Designing an antibody Fv against Pichia dynein light chain

The target is dynein light chain from Pichia: MSSENINVKSTDLDDETKTHIVDILSSLYNEHKTQPSQLATAIKTKLDEELGSPWHVIVGKSFCSSISHEPKGFIYLYIENYAILCFKTA

The starting antibody Fv, numbered sequentially along each chain: VH: QVQLVQSGAEVKKPGASVKVSCRASGYTSDKYILSWVRQAPGQGLEWMGWIIPLFDLKDYSQKLQGRVTMTTDTSTNTVYMELRTLQSDDTAVYYCARTEITPTMTISEISFGVWGQGTTVTVSS VL: DVVMTQSPLSLPVTLGQPASISCRSSQSLVDGDGNTFLNWFQQGPGQSPRRLIYKASNRASGVPDRFSGSGSGTDFTLKISRVEAEDVGVYYCMQTIEQPFTFGGGTKVEIK

In silico complex, binder last:
Amino acid sequence: MSSENINVKSTDLDDETKTHIVDILSSLYNEHKTQPSQLATAIKTKLDEELGSPWHVIVGKSFCSSISHEPKGFIYLYIENYAILCFKTA
Amino acid sequence: QVQLVQSGAEVKKPGASVKVSCRASGYTSDKYILSWVRQAPGQGLEWMGWIIPLFDLKDYSQKLQGRVTMTTDTSTNTVYMELRTLQSDDTAVYYCARTEITPTMTISEISFGVWGQGTTVTVSS
Amino acid sequence: DVVMTQSPLSLPVTLGQPASISCRSSQSLVDGDGNTFLNWFQQGPGQSPRRLIYKASNRASGVPDRFSGSGSGTDFTLKISRVEAEDVGVYYCMQTIEQPFTFGGGTKVEIK
């Protein structure tokens, strides 16, 4: 299924990594979209496995679209009406 | 033990702006959500919005959209809330409140774990 | 917006006796994970609010175990098993299931 309802708002990830993570998030969203805590946990688990730990994941409906970033390794995107912020910490 | 210290009381005329600061002291992380809440005299509490300083990511109450701006100075661990075009019903005590970001969380988990001492803003002609 | 209704508005209590405060929401505060997003705060006279309870029943760190929260869906209760002098003040419930976050109107607890 195409990810036509995905809107990447901001990221400092390279294009290859960004594409891979968007595919992961889309799949996990489809599994957990009514369970935002499970979605956040599933995303963190997968990112820690694939891209090294530790990642933080924040999920919520309809929060602000503007972002200016400080940490290295992050992605902020919308899938449908959910905003998802993922960022790696040192 | 994080403490939030806010700027001092302000007296303003209708139409003016006010900028209230909230600074964290003590052991603190840069992974937090800072919310603003106000309380008119003898009234209850009203949520104004939140900011995630690390990303300058913010969301405001629809009621205040267009009049409120939240900004951050990371070098001093300070968040500012500016409210423009003040009216008499903006007279209130303004509080900042902090929620720590956990490795996974939802926005619904904002819970105001630590509060500042409050800043009294009085709008009168 | 989610409307939060507290009762009673004023609650005179005798030291050492139990107290119970009710909060009702206009819609369910339970999300798809089964978490309930209802918080309780106490504001002592002339003081900032402090958090007592989060997620309906979880006591915040440093809050005495005489405070307990219960309820689900739309009906919630804060209980103080034995009221002490420092428990005076106004108690607020707050929902965070959706923005704008909204508070109940408050319940003033006073001795006698």

None of these binders has been made or tested; all structures and binding effects are predictions.

What happens with heavy-chain D to G at position 56 and T to V at position 104? D56 grazes target S66 and S68, while T104 rests against target helix residues A40, T41 and K44. The predicted effect is positive, and this variant becomes the parent for further changes. G56 also brushes target I67, and V104 keeps the same partners. Trading a hydroxyl for a methyl may suit that helix face, though either change could be responsible.

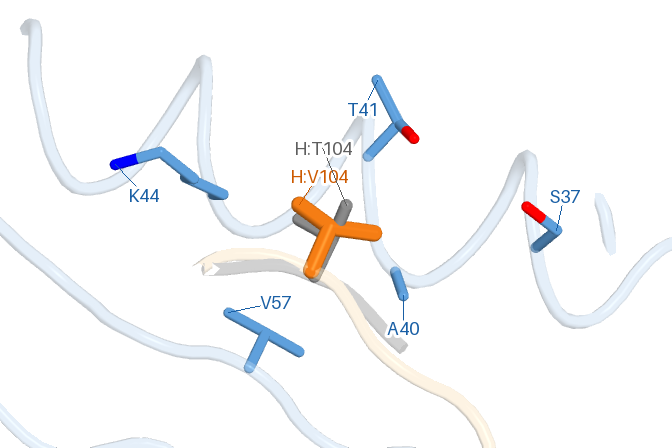
Heavy-chain T (gray) to V (orange) at position 104, with target A40, T41 and K44 in blue. Dashes in these pictures mark polar contacts in a single prediction; the discussion ignores those that don't recur across predictions.

How does light-chain G to Y at position 32 fare, where glycine skims target T34 and Q35? It ranks far worse than the parent. No reliable binding arrangement emerges, so the cause is uncertain, but this loop may need glycine's small size or backbone freedom.

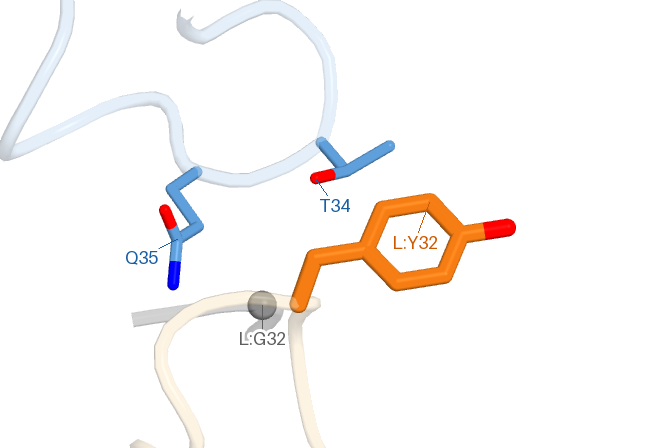
Light-chain G to Y at position 32, with target T34 and Q35.

What about heavy-chain P to F at position 53, F to K at 55, G to S at 56 and K to L at 58? F55 nestles among target P71, F74, L85 and F87; G56 and K58 graze the stretch around target S66, and P53 has no stable contact. This variant ranks worse. L58 packs against target S66, but K55 leaves the hydrophobic cluster for target E70. Losing the aromatic ring is a plausible cause, though not an isolated one.

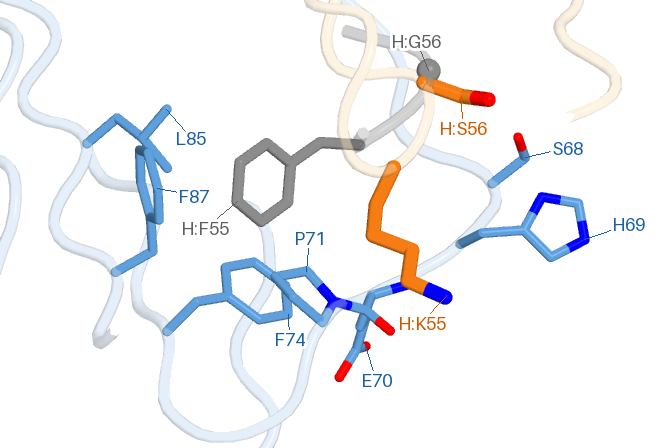
Heavy-chain F to K at position 55 and G to S at 56, with target E70, P71, F74, L85 and F87.

What follows from heavy-chain K to E at position 31, P to R at 53 and V to E at 104, plus light-chain D to I at 31? Heavy-chain K31 contacts target H56, F87 and T89, V104 sits on the helix, and light-chain D31 brushes target P36. The predicted effect is strongly negative, with no dependable pose. Charge at position 104 may be costly to bury, but the changes cannot be separated.

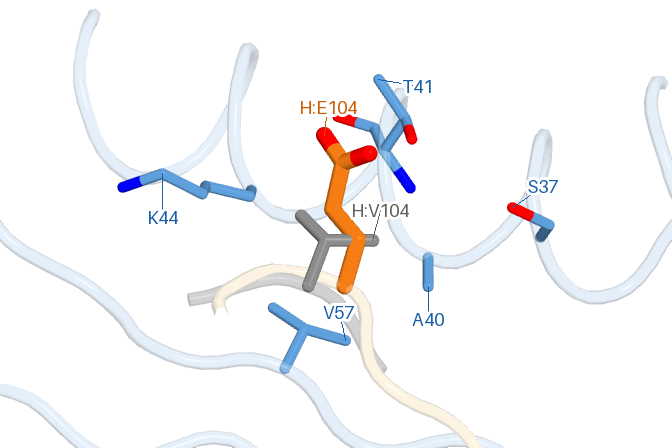
Heavy-chain V to E at position 104, overlaid on the parent's pose, with target A40, T41 and K44.

Does heavy-chain I to L at position 107 matter? This CDR-H3 isoleucine touches target I58, G60 and F63 and forms a backbone hydrogen bond with target V59. The variant ranks better and becomes the parent. L107 keeps all but the F63 contact, while heavy-chain F55 gains a backbone hydrogen bond with target H69. Moving the side chain's branch point may let the neighboring loops settle more comfortably.

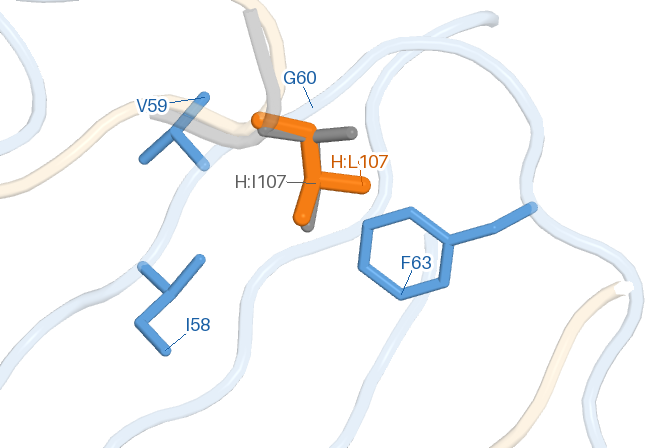
Heavy-chain I to L at position 107, with target I58, V59, G60 and F63.

What if the heavy chain takes K to N at position 31, G to S at 56, L to M at 57 and P to T at 103? K31 meets target H56, F87 and T89, G56 skims target S66 through H69, L57 touches target I67 and Y76, and P103 lies against target K44 and H56. The result ranks far worse. M57 adds contacts and T103 keeps proline's, but N31 retains only F87, and heavy-chain F55 loses its bond to target H69. Those losses may outweigh the extra packing.

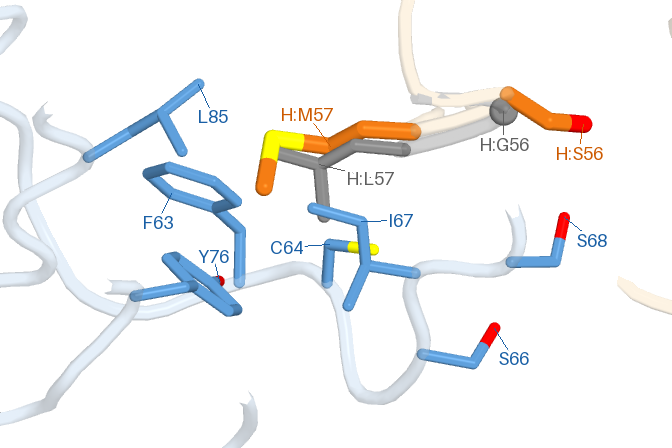
Heavy-chain L to M at position 57 and G to S at 56, with target C64, I67, S68 and Y76.

How do heavy-chain K to S at position 31 and L to Y at 107 work together? K31 leans on target H56, F87 and T89, and L107 on target I58 and G60. The predicted effect is strongly negative, and the complex is poorly defined. Tyrosine may be too bulky beside the target strand, although shortening residue 31 could also contribute.

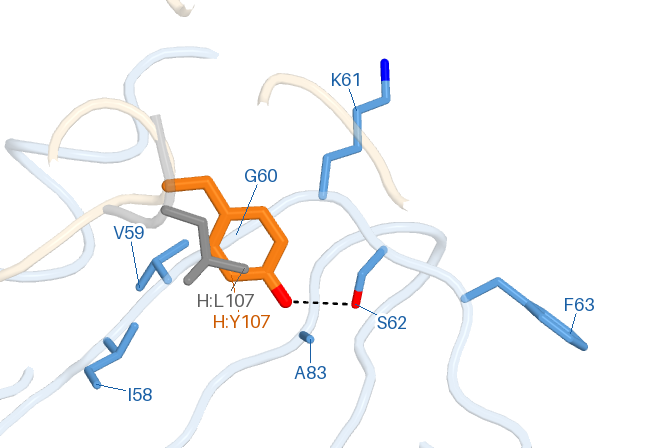
Heavy-chain L to Y at position 107, with target I58, V59 and G60.

What comes of heavy-chain G to W at position 56, L to S at 57, V to N at 104 and T to S at 106? G56 and L57 lie by target I67, V104 on the helix, and T106 against target P36. This combination ranks far worse and cannot be placed with confidence. It plausibly crowds position 56 while removing nonpolar packing elsewhere.

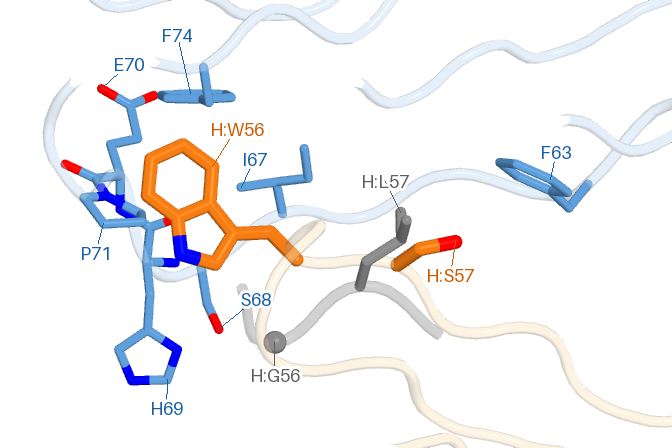
Heavy-chain L to S at position 57 and G to W at 56, overlaid on the parent's pose, with target I67, S68 and H69.

Where do heavy-chain L to M at position 57, P to T at 103 and M to G at 105 lead, alongside light-chain G to D at 32? L57 touches target I67 and Y76, P103 and M105 pair with the target strand's backbone, and G32 grazes target T34 and Q35. The variant ranks far worse, without a trustworthy pose. A flexible glycine at 105 could loosen the strand pairing, among other explanations.

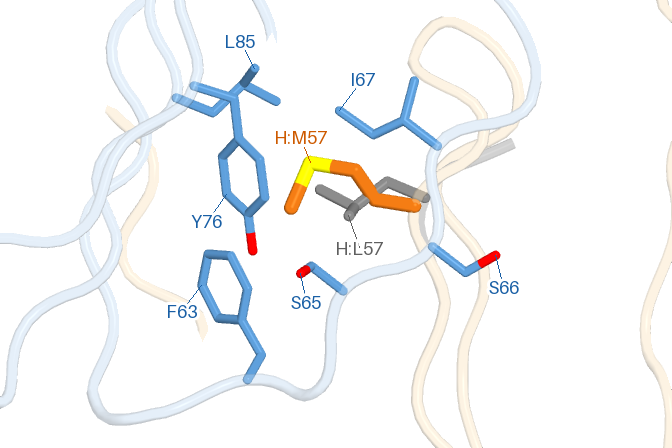
Heavy-chain L to M at position 57, overlaid on the parent's pose, with target I67, Y76 and L85.

What does light-chain D to P at position 31 do, where aspartate brushes target P36? Its predicted effect is negative. P31 makes no lasting contact, and light-chain D33 loses its hydrogen bond to the backbone of target Q38. Proline's rigid ring probably shifts the loop that positions D33.

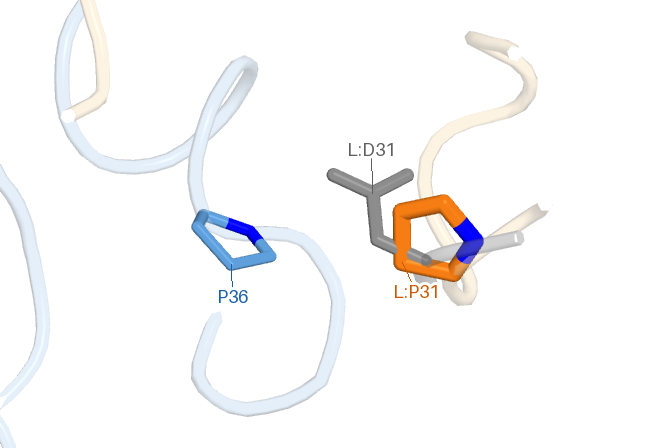
Light-chain D to P at position 31, with target P36.

How about heavy-chain I to V at position 52 with light-chain D to R at 33? I52 lightly touches target I58 and L85, while D33 hydrogen-bonds to the backbone of target S37 and Q38. The pair ranks far worse, leaving the pose uncertain. Backbone NH groups at the start of a helix welcome a negative charge, so arginine is a likely mismatch, though it is not tested alone.

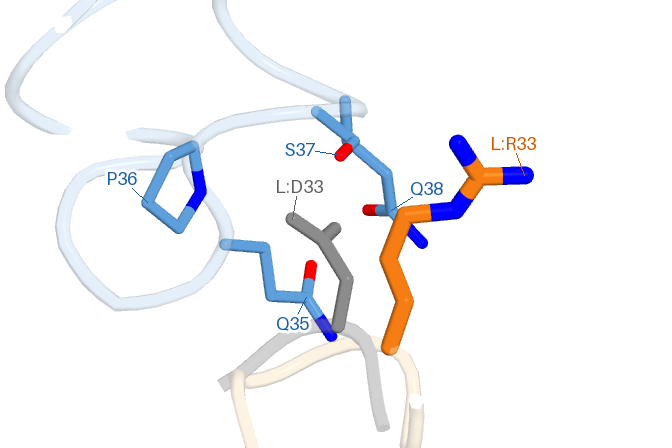
Light-chain D to R at position 33, with target Q35, P36, S37 and Q38.

What is the effect of heavy-chain D to F at position 59 with light-chain G to V at 32? D59 contacts target C64, and G32 skims target T34 and Q35. The predicted effect is strongly negative, and no convincing complex forms. Either larger side chain could interfere; the earlier tyrosine result casts some suspicion on position 32.

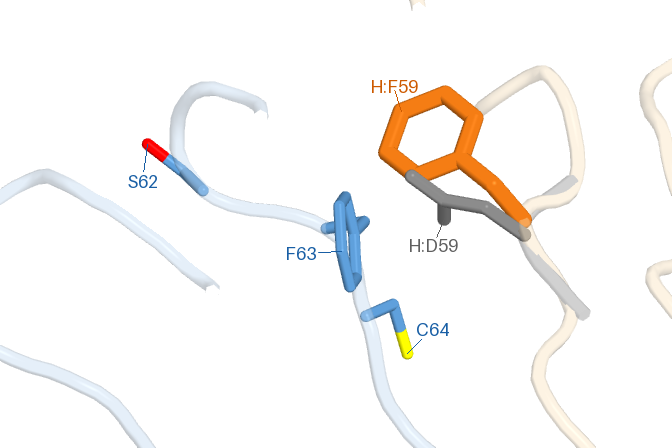
Heavy-chain D to F at position 59, overlaid on the parent's pose, with target S62, F63 and C64.

How does light-chain D to E at position 33 compare? D33 sits against target Q35, P36 and S37, bonding to the S37 and Q38 backbone. Glutamate ranks worse. It keeps those interactions and adds a hydrogen bond to S37, so the contacts do not explain the result. The longer side chain may cost more to hold still.

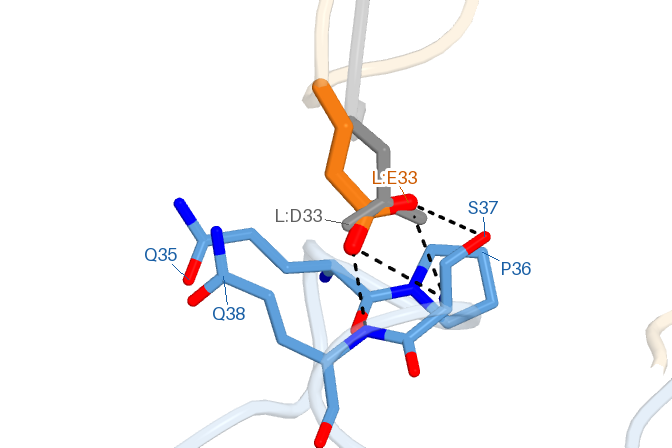
Light-chain D to E at position 33, with target Q35, P36, S37 and Q38.

What happens with heavy-chain K to L at position 31, T to V at 106 and G to D at 113, plus light-chain F to N at 37? K31 touches target H56, F87 and T89, and T106 touches target P36; the other two have no consistent target contact. The predicted effect is positive, making this the parent. L31 keeps H56 and F87, V106 adds target S37, and D113 and N37 stay off the interface. Heavy-chain L54 loses contact with target F87. More hydrophobic packing at 31 and 106 may help, but no change can be credited individually.

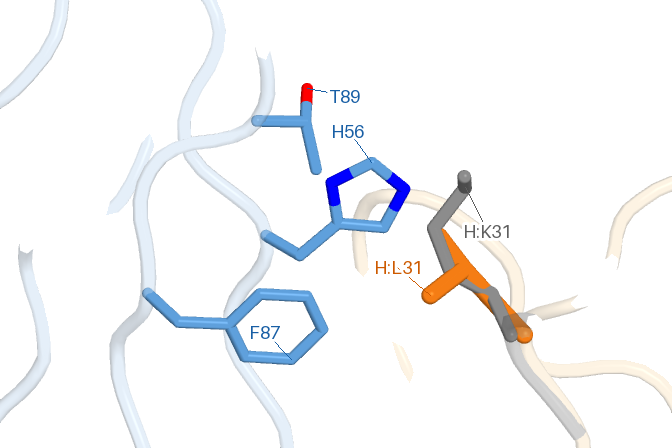
Heavy-chain K to L at position 31, with target H56, F87 and T89.

What about heavy-chain L to A at position 31, G to S at 56, T to S at 102 and V to T at 106? L31 covers target H56 and F87, G56's backbone bonds to target S68, T102 grazes target H56, and V106 meets target P36 and S37. This variant ranks far worse, with no reliable pose. Reduced nonpolar surface or the loss of glycine's flexibility could be responsible.

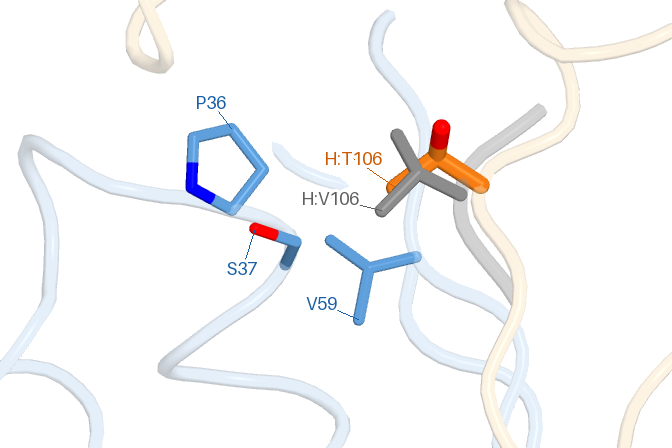
Heavy-chain V to T at position 106, with target P36, S37 and V59.

How do heavy-chain L to M at position 54, T to R at 102 and L to F at 107 fare with light-chain D to N at 33? L54 contacts target P71, T102 brushes target H56, L107 pairs with target V59, and D33 caps the target helix. The predicted effect is strongly negative. M54 leaves P71, F107 loses the V59 bond, and N33 still bonds to target S37 but no longer to the helix backbone. Several anchors appear to weaken together.

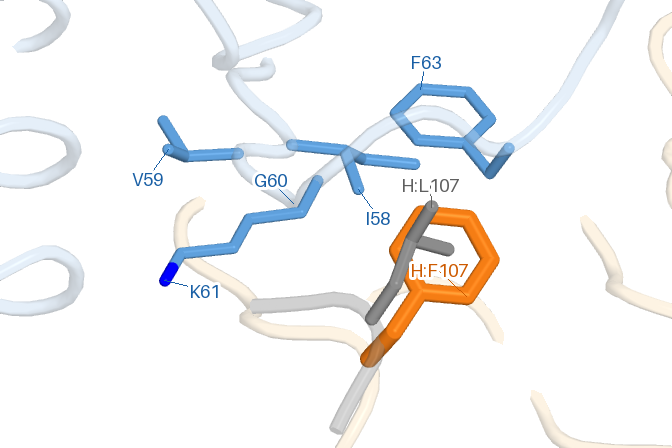
Heavy-chain L to F at position 107, with target I58, V59 and G60.

What results from heavy-chain I to L at position 52, P to W at 53, P to L at 103 and V to T at 104? I52 grazes target I58 and L85, P53 skims target H69, P103 touches target K44 and H56, and V104 rests on the helix. The variant ranks far worse. L52 packs against I58 and L103 keeps proline's contacts, but T104 loses target T41, and heavy-chain L54 and F55 lose target P71 and I67, respectively. W53, itself without a stable contact, may distort CDR-H2, although its role is not isolated.

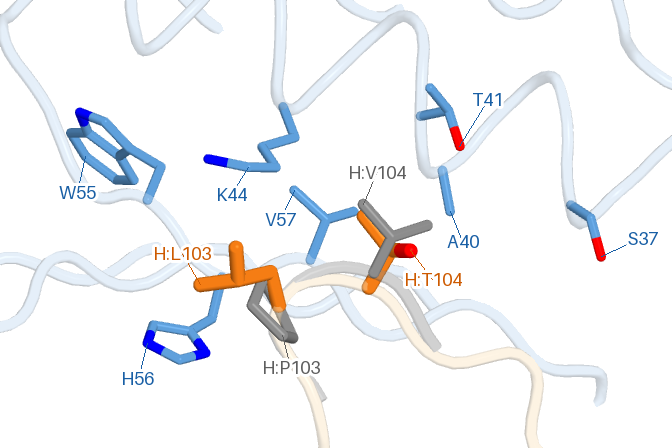
Heavy-chain V to T at position 104 and P to L at 103, with target A40, T41, K44 and H56.

The best design carries heavy-chain L31, G56, V104, V106, L107 and D113, with light-chain N37. It ranks far better than the start and has a confidently predicted interface: VH: QVQLVQSGAEVKKPGASVKVSCRASGYTSDLYILSWVRQAPGQGLEWMGWIIPLFGLKDYSQKLQGRVTMTTDTSTNTVYMELRTLQSDDTAVYYCARTEITPVMVLSEISFDVWGQGTTVTVSS VL: DVVMTQSPLSLPVTLGQPASISCRSSQSLVDGDGNTNLNWFQQGPGQSPRRLIYKASNRASGVPDRFSGSGSGTDFTLKISRVEAEDVGVYYCMQTIEQPFTFGGGTKVEIK

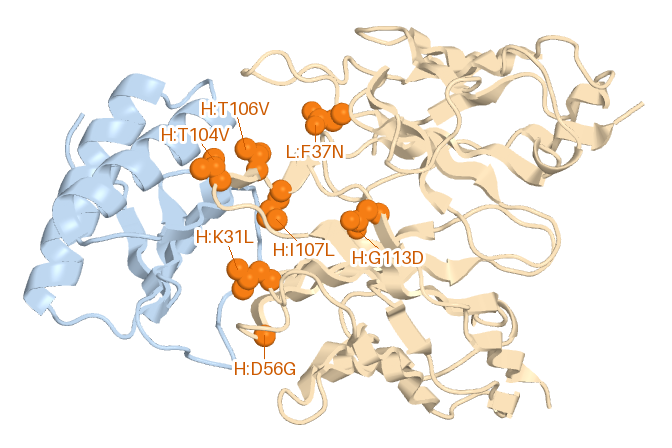
The final complex, with the target pale blue, the binder pale orange and side chains that differ from the start as orange spheres.

The predictions favor a binder whose heavy-chain P103, M105 and L107 pair backbone to backbone with target V57 and V59. Around that pairing they favor modest aliphatic side chains: heavy-chain V104 on the helix, V106 by target P36, L107 over target I58 and G60, and L31 against target H56 and F87. Of these, only L107 is supported by a single change.

In heavy-chain CDR-H2, the favored arrangement is aromatic F55 among target P71, F74, L85 and F87, supported by nonpolar L54 and L57 and a flexible G56. On the light chain, it is a short, acidic D33 capping the helix at target S37 and Q38, with glycine beside it at 32.

The predictions argue against proline at light-chain 31, bulk at 32 and even glutamate at 33. Less certainly, since the evidence comes from combined changes, they disfavor aromatic rings at heavy-chain 107, polar residues at 104, lysine at 55, and replacing P53 or G56.